# Minibinder mutations against an Oxalobacteraceae histidine kinase

A tryptophan on a β-strand marked the site on this target, a histidine kinase from Oxalobacteraceae, possibly represented by just one domain. The binder was a helical protein of 63 residues. Structures and outcomes alike came from computation, with no assay behind them.

Target sequence: MRKMKSLFAMLGLMAVFSCATAADRGSADDAVALVKKGISLMQKSGKDNLIQEVNGKNPQVLDRDLYLSVWDLKANVLAHGANARMVGKDIIDLKDADGKAFMKEIVTKAASSNSGWVDYKWVDPISKEIQPKSAYFEKVNDTIVSSGYYKAK

Starting binder: SEESEEEEFIEEIIKELDKILERLYKILEEFRKSGNEEAAAIIEQIIFYPFALIEILEQKLNQ

Computed backbone of the complex, before any changes:
């Protein structure tokens, strides 16, 4: 009886900790869902509306640590949910912390496959450190919409 | 207030980082125009860090 009560207390604590951790981070599936939500908003209300929602950090295009990026096919930044100062920059040649030209990869893959995944290093909204990110992207017409989840421990 | 002063200081740092970014893109353009591919590659790697720092500081303002 006493050992059973102690076991329940440990399990309850672990469950609370696990729920809090899951509430802070989106998964790969959550990243895909956010991108498709952004595309749905764009198709319903136009590209300029999606850009405005993302750059304005509207909660409907945010999900915990997940945010949207919106690019044209030349890697010009149209919207960035975490860093509005990137808007208007041409980042085709930008390299991440490991020297990876991730935007060239995204634009190339989008041209051949319309959607896919790319891994690169970027700022993690939770740890506020540079962490590995896996980003889903999808091209619709002349626009690429992307969101990534962080693989940080 | 102390919080208001900290926020103003962070915003000032962000503005200086944005100026650094602008100068780095101009330097990059000059190296590409002169055909100095080695120097251009170095600048391309360097440009990442002001972007990352700005994003970190903007997150602190929005917490």
């Amino acid at each position: 009886m006493r050992k059973m009560k102690s076991l329940f207390a440990m399990l309850g604590l672990m469950a609370v900790f696990s729920c809090a951790t899951a509430a802070d981070r989106g998964s790969a599936d959550d990243a895909v869902a956010l991108v498709k939500k952004g595309i749905s908003l764009m198709q319903k209300s136009g590209k300029d509306n999606l850009i405005q929602e993302v750059n304005g950090k509207n909660p409907q295009v945010l999900d915990r640590d997940l945010y949207l990026s919106v690019w044209d096919l030349k890697a010009n930044v149209l919207a960035h949910g975490a860093n509005a100062r990137m808007v208007g920059k041409d980042i085709i040649d930008l390299k991440d912390a490991d020297g990876k030209a991730f935007m060239k990869e995204i634009v190339t893959k989008a041209a051949s496959s319309n959607s896919g995944w790319v891994d690169y290093k970027w700022v993690d909204p939770i740890s506020k450190e540079i962490q590995p990110k896996s980003a889903y992207f999808e091209k619709v017409n002349d626009t690429i919409v992307s969101s990534g989840y962080y693989k940080a421990k | 207030s102390e919080e208001s002063e900290e926020e103003e200081f962070i915003e000032e740092i962000i503005k200086e980082l944005d100026k650094i970014l602008e100068r780095l893109y101009k330097i990059l353009e000059e190296f590409r125009k002169s055909g100095n591919e080695e120097a251009a590659a170095i600048i391309e790697q360097i440009i990442f860090y002001p972007f990352a720092l700005i994003e970190i500081l903007e997150q602190k303002l929005n917490q």

Each step mutated the reference, the best design so far, and was compared with it. Mutations always refer to the binder, and target residues are marked as such.

## Step 1: F48Y

Phe48, on helix 2, lay against the target's Asp96, Ala97, Trp122 and Ile130. Adding F48Y was predicted to leave binding about the same, so the reference stayed. Tyrosine kept the packing, reached the target's Lys95 and hydrogen-bonded to its Lys121 backbone, without evident benefit.

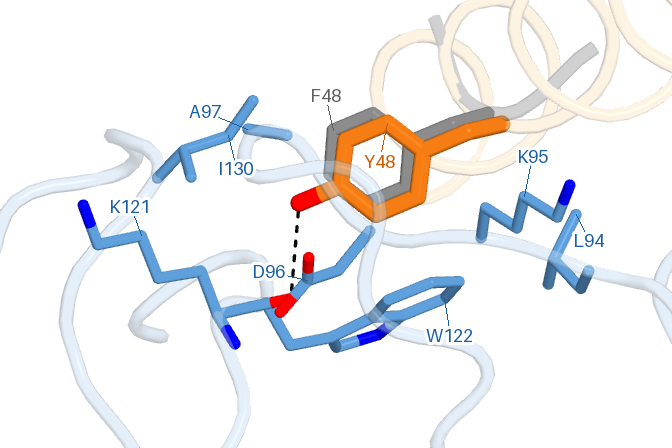
F48Y near target Lys121 and Trp122, with the old side chain gray, the new one orange and target residues blue. The close-ups each come from a single predicted structure, whose polar contacts are dashed; the text goes by what most predictions agree on, which may be fewer bonds.

## Step 2: E55V, N62Y

Glu55 touched the target's Ala82, Asn83 and Val123 and hydrogen-bonded to its Trp122, while Asn62 grazed its Lys57. The variant's predicted grip loosened, and it was dropped. No reliable pose emerged. Valine cannot make that hydrogen bond, a possible cost that could not be separated from N62Y.

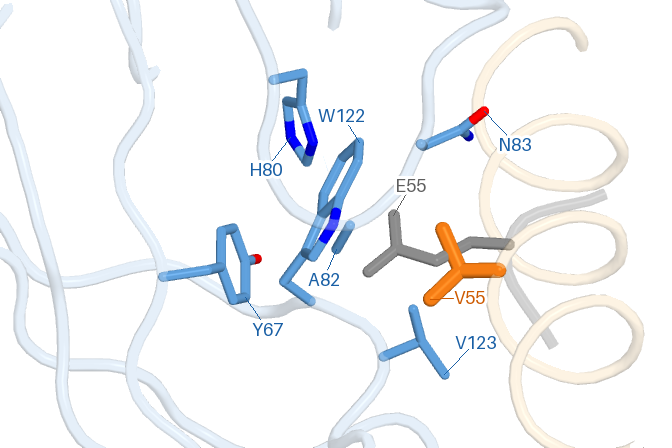
E55V beside target Asn83, Trp122 and Val123.

## Step 3: I14L, F48E

Ile14, on helix 1, rested on the target's Arg85, and Phe48 on its Trp122 patch. Once I14L and F48E were introduced, predicted binding became much weaker, and both were discarded. The placement was uncertain, but a carboxylate probably suited the greasy patch and neighbouring target Asp96 poorly.

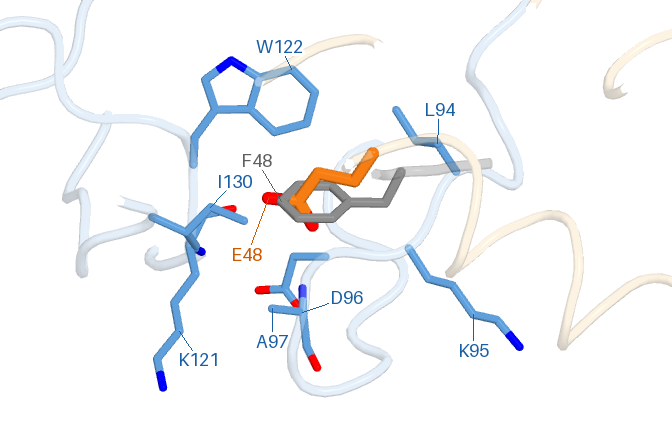
F48E near target Asp96, Trp122 and Ile130.

## Step 4: D18W, E44D, Q45F, F48M

Asp18 skimmed the target's Arg85, and Glu44 paired with its Lys95 near its like-charged Asp93. Gln45 bonded to the target's Asp96 backbone, and Phe48 covered its Trp122. Adding these mutations was predicted to weaken binding greatly, so none was kept. No dependable pose resulted, and losing the ring at 48 was only one candidate cause.

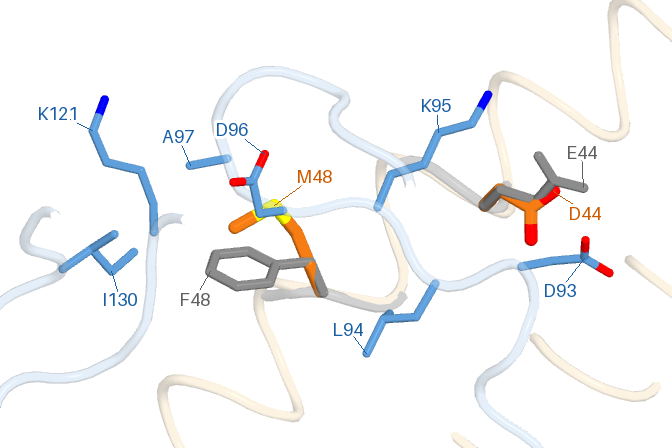
F48M and E44D, laid onto the reference pose, near target Asp93, Lys95 and Ile130.

## Step 5: A41L

Ala41, on helix 2, only brushed the target's Lys95. The modelled grip of A41L neither tightened nor loosened, and alanine stayed. Leucine made equally little contact, suggesting a peripheral position with little to bury.

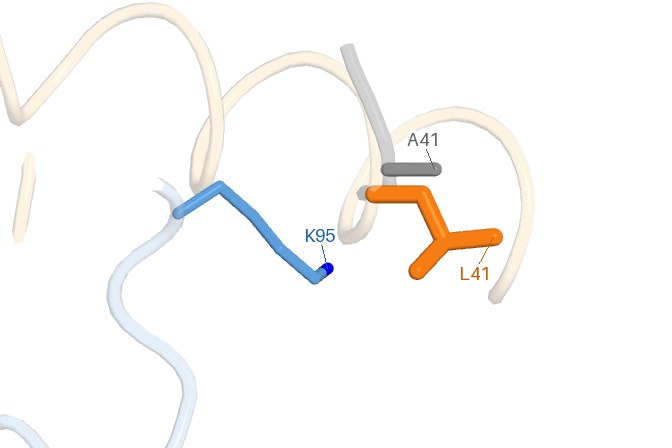
A41L beside target Lys95.

## Step 6: A52I, E58K, Q59K, N62Q

Glu58 formed a salt bridge with the target's Arg85, and Gln59 met its Pro125. Ala52 and Asn62 lightly touched its Val123 and Lys57, respectively. With these mutations, the design became a much weaker predicted binder and was set aside. The model could not place it confidently. Lys58 may have repelled the arginine, or Ile52 may have crowded the strand.

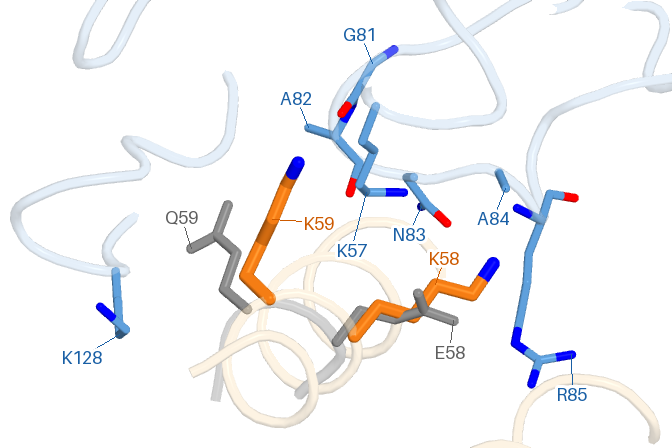
Q59K and E58K, laid onto the reference pose, near target Arg85 and Lys128.

## Step 7: E55I, I56Y

Glu55 hydrogen-bonded to the target's Trp122, and Ile56 lay against its Val123 and Lys128. Adding E55I and I56Y made computed binding far weaker, leaving the reference unchanged. No trustworthy pose was found. As in step 2, position 55 had lost its polar group, although the bulkier Tyr56 could also have been responsible.

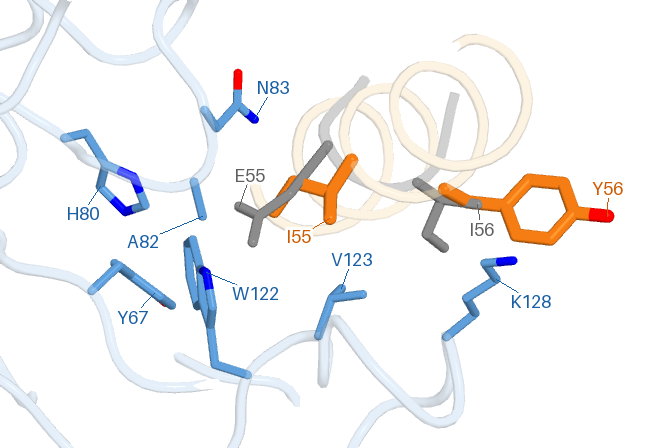
E55I and I56Y near target Trp122, Val123 and Lys128.

## Step 8: K15D, E58M

Lys15, on helix 1, had no lasting target contact, while Glu58 paired with the target's Arg85. The predicted grip tightened, and this variant became the reference. Asp15 took over the salt bridge, Met58 packed against the target's Asn83 and Arg85, and Tyr25 bonded to its Asp90 backbone. The pair plausibly worked by satisfying the arginine's charge from helix 1 while adding nonpolar cover from helix 2.

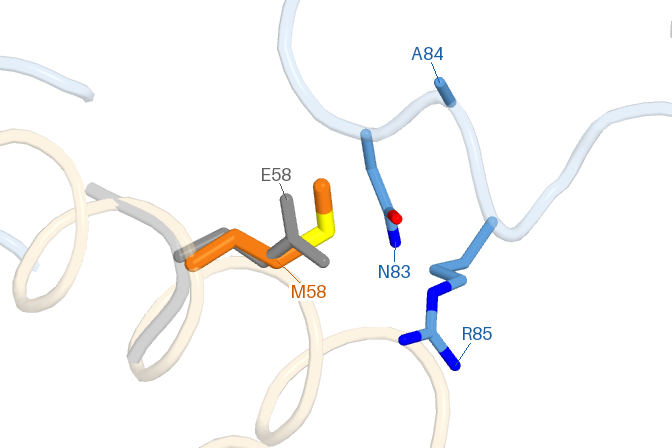
E58M beside target Asn83, Ala84 and Arg85.

## Step 9: D15S, A41V, F48I, I54N

Asp15 and Ile54 engaged the target's Arg85, Ala41 grazed its Lys95, and Phe48 covered its Trp122 patch. Once all were mutated, expected binding fell sharply, and the reference stood. The pose was unresolved. Removing an acid, an aromatic ring and a hydrophobic contact together left several plausible causes.

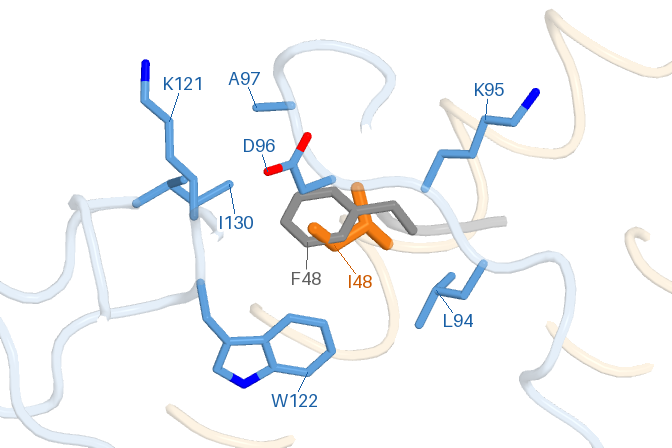
F48I near target Ala97, Trp122 and Ile130.

## Step 10: E44Q, E55I, M58E, Q59E

Glu44 paired with the target's Lys95, Glu55 bonded to its Trp122, Met58 covered its Asn83 and Arg85, and Gln59 touched its Lys128. Adding these mutations was predicted to make binding much weaker, so they were dropped. Gln44 lost the salt bridge, and Ile55 packed without a hydrogen bond. Glu58 paired with the arginine again but left the asparagine, and Glu59 added contact with target Pro125. The losses apparently outweighed the gains.

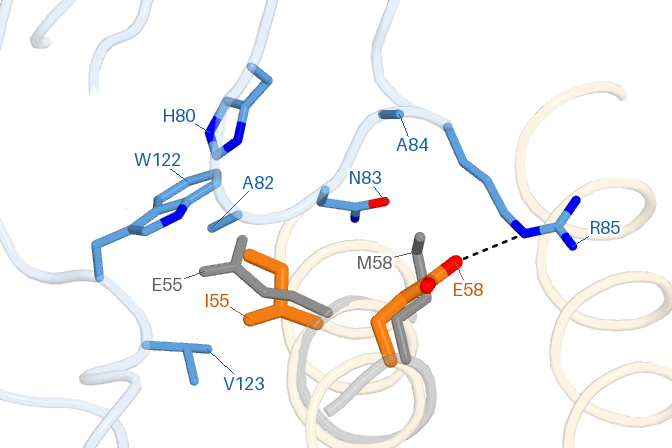
E55I and M58E near target Asn83, Arg85 and Trp122.

## Step 11: F51M, I54V

Phe51 nestled among the target's Met86, Lys89, Ile91 and Leu94, and Ile54 leaned on its Arg85. The computed grip hardly changed, and neither mutation was retained. Met51 traded the target's Ile91 for its Trp122, while Val54 still reached the arginine. Both positions seemed to tolerate another hydrophobic shape.

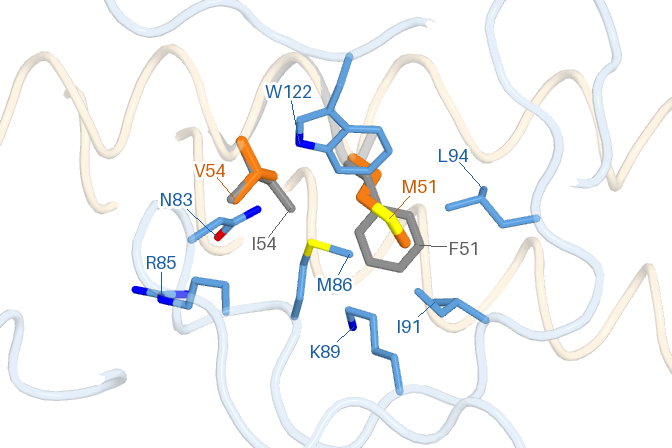
F51M and I54V near target Arg85, Met86 and Leu94.

## Step 12: A52N

Ala52, on helix 2, made only glancing contact with the target's Val123 and Ile130. Once A52N was introduced, the design became a tighter predicted binder and the new reference. Asn52 packed against the target's Trp122, Val123 and Ile130 and hydrogen-bonded to the Val123 backbone. Its compact amide probably both filled the gap and satisfied an exposed backbone group on the strand.

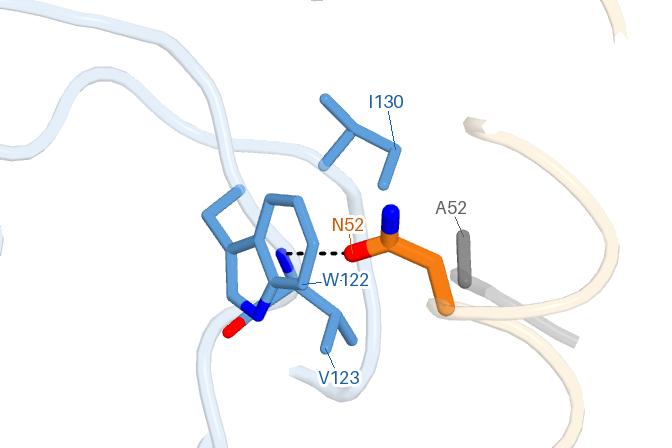
A52N beside target Trp122, Val123 and Ile130.

## Step 13: I14V, F48Y, N52S, Q63A

Ile14 touched the target's Arg85, Phe48 its Trp122 patch and Asn52 its Val123 backbone. The terminal Gln63 had no regular partner. Adding these mutations weakened modelled binding greatly, and none survived. Val14 kept its contact and Tyr48 bonded to the target's Lys121 backbone, but Ser52 lost the hydrogen bond and most of the packing. Serine was probably too short, though it was not tested alone.

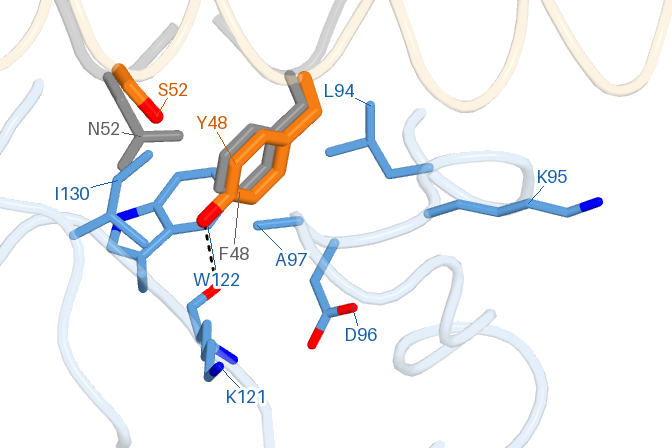
F48Y and N52S near target Lys121, Trp122 and Ile130.

## Step 14: F48Y, Q59Y

Phe48 occupied the target's Trp122 patch, and Gln59 bonded to its Pro125 backbone. The predicted grip was essentially unchanged, as was the reference. Tyr48 again bonded to the target's Lys121 backbone, while Tyr59 spread across its Ala82, Val123, Pro125 and Lys128. Lost backbone hydrogen bonds from positions 45 and 59 may have offset these gains.

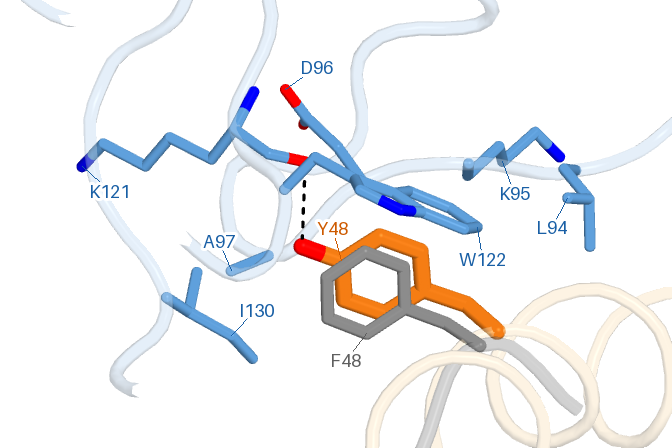
F48Y near target Asp96, Lys121 and Trp122.

## Step 15: N52F

Asn52 sat against the target's Trp122 and Ile130, bonded to its Val123 backbone. With N52F, the design became a far weaker computed binder, so asparagine stayed. Phe52 touched the target's Val123 and Ile130 but could not form the bond. Neighbouring Phe51 also lost its hold on the target's Asn83 and Trp122, suggesting that the large ring displaced the helix.

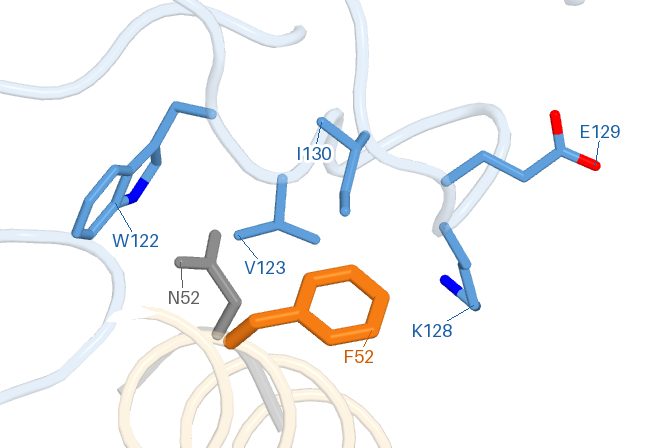
N52F beside target Trp122, Val123 and Ile130.

## Step 16: E55T, L61K

Glu55 bonded to the target's Trp122, while Leu61 had no consistent target contact. Adding E55T and L61K was predicted to weaken binding, and the pair was dropped. Thr55 bonded to the target's Asn83 instead, Lys61 found no partner, and Gln59 lost its bond to the target's Pro125. The contacts did not reveal which mutation was costly.

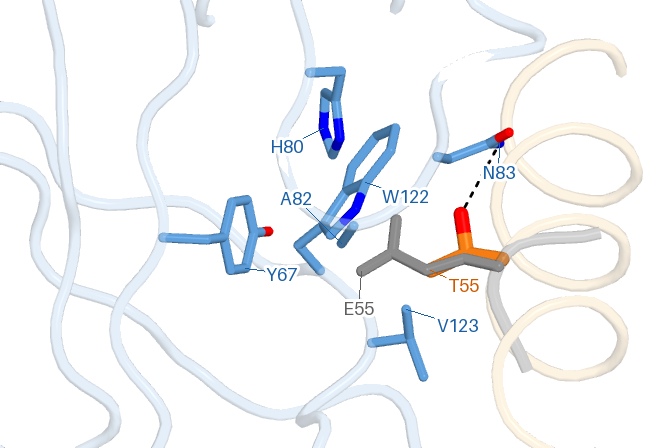
E55T near target Ala82, Asn83 and Trp122.

## Step 17: E44N, F48Y, E55T, Q59Y

Glu44 paired with the target's Lys95 but lay close to its Asp93. Phe48 and Glu55 engaged its Trp122, and Gln59 its Pro125. The modelled grip tightened, and all these mutations entered the reference.

Asn44 gave up the salt bridge, kept a backbone bond to the target's Lys95 and packed on its Asp93 and Leu94. Tyr48 bonded to the target's Lys121 backbone, Thr55 bonded to its Asn83, and Tyr59 covered its Ala82, Pro125 and Lys128. Relief of charge repulsion at 44 may have helped, or short Thr55 may have suited bulky Tyr59. Neither idea was isolated.

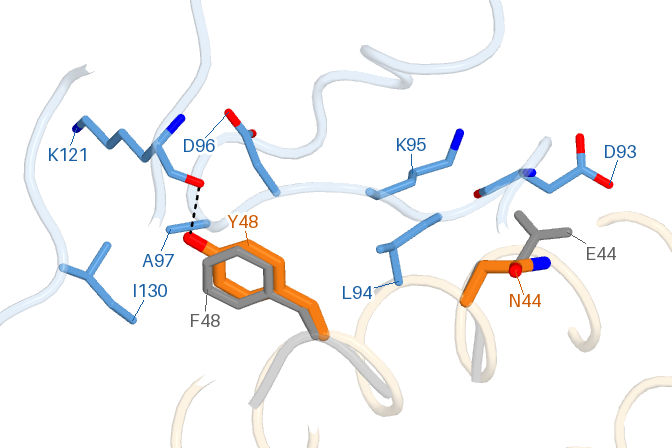
F48Y and E44N near target Asp93, Lys95 and Lys121.

## Step 18: D15G, D18N, N44Q, Y59W

Asp15 and Asp18 both paired with the target's Arg85, while Asn44 touched its Asp93 and Leu94, and Tyr59 its Pro125. Once these were mutated, predicted binding became much weaker, and the variant was discarded. It had no convincing pose. Removing both acids and putting glycine into a helix were plausible causes.

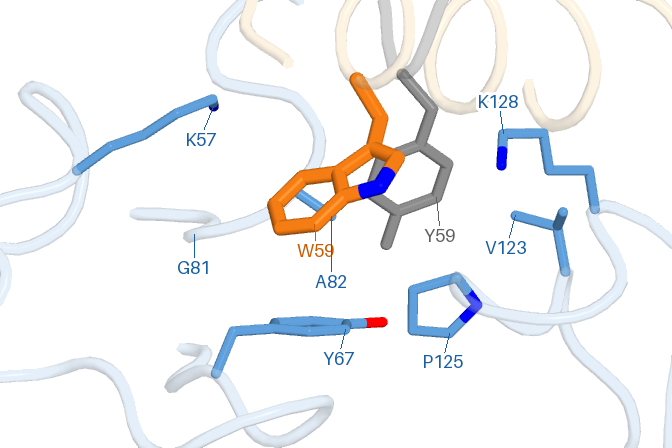
Y59W, laid onto the reference pose, near target Ala82, Pro125 and Lys128.

## Step 19: D18S, E22D

Asp18 packed against the target's Arg85 and formed a salt bridge with it, while Glu22 had no stable partner. Adding D18S and E22D weakened expected binding, so the reference held. Ser18 offered the arginine only a hydrogen bond, and Asp22 paired with the target's Lys89. The new ion pair apparently did not compensate for the old.

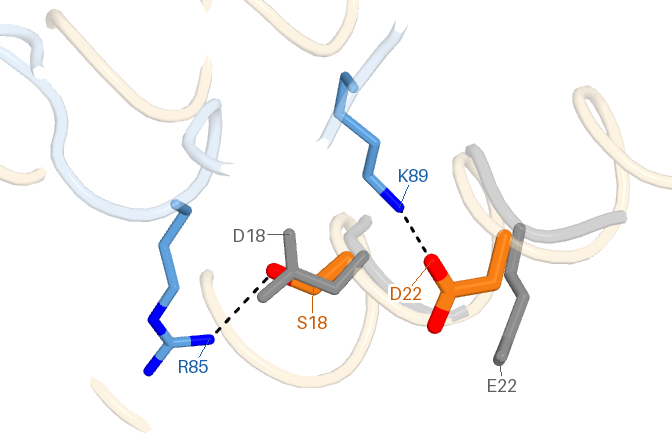
D18S and E22D beside target Arg85 and Lys89.

## What the target wanted

The best design came from step 17, carrying K15D, E44N, F48Y, A52N, E55T, E58M and Q59Y. Its interface was confidently modelled, and its predicted binding far exceeded that of the start.

Final binder: SEESEEEEFIEEIIDELDKILERLYKILEEFRKSGNEEAAAIINQIIYYPFNLITILMYKLNQ

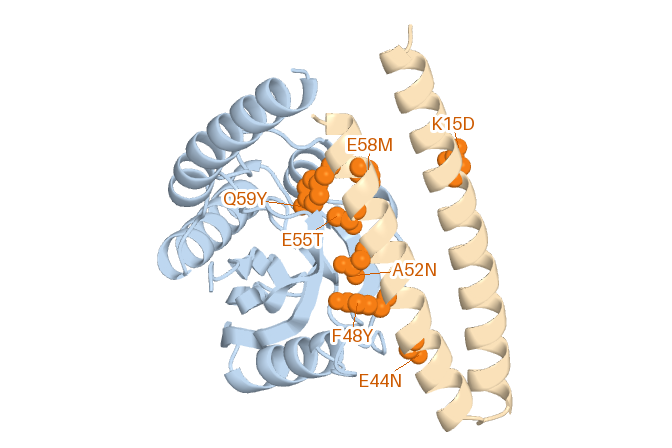
The final complex, with the target pale blue, the binder pale orange and side chains differing from the start as orange spheres.

On helix 2, the predictions favored an aromatic at 48 over the target's Trp122 and Ile130, and a hydrophobe at 51 against its Met86 and Leu94. The clearest single gain was asparagine at 52, bonded to the target's Val123 backbone. Position 55 appeared to need a hydrogen-bonding side chain, although threonine was favored only together with Asn44, Tyr48 and Tyr59.

Around the target's Arg85, the predictions favored acids on helix 1, notably at 15 and 18, with nonpolar packing from 14, 54 and 58.

They argued against phenylalanine at 52 and, less certainly because the mutations came in groups, against serine or isoleucine there, nonaromatic residues at 48, valine or isoleucine at 55, and lysine at 58.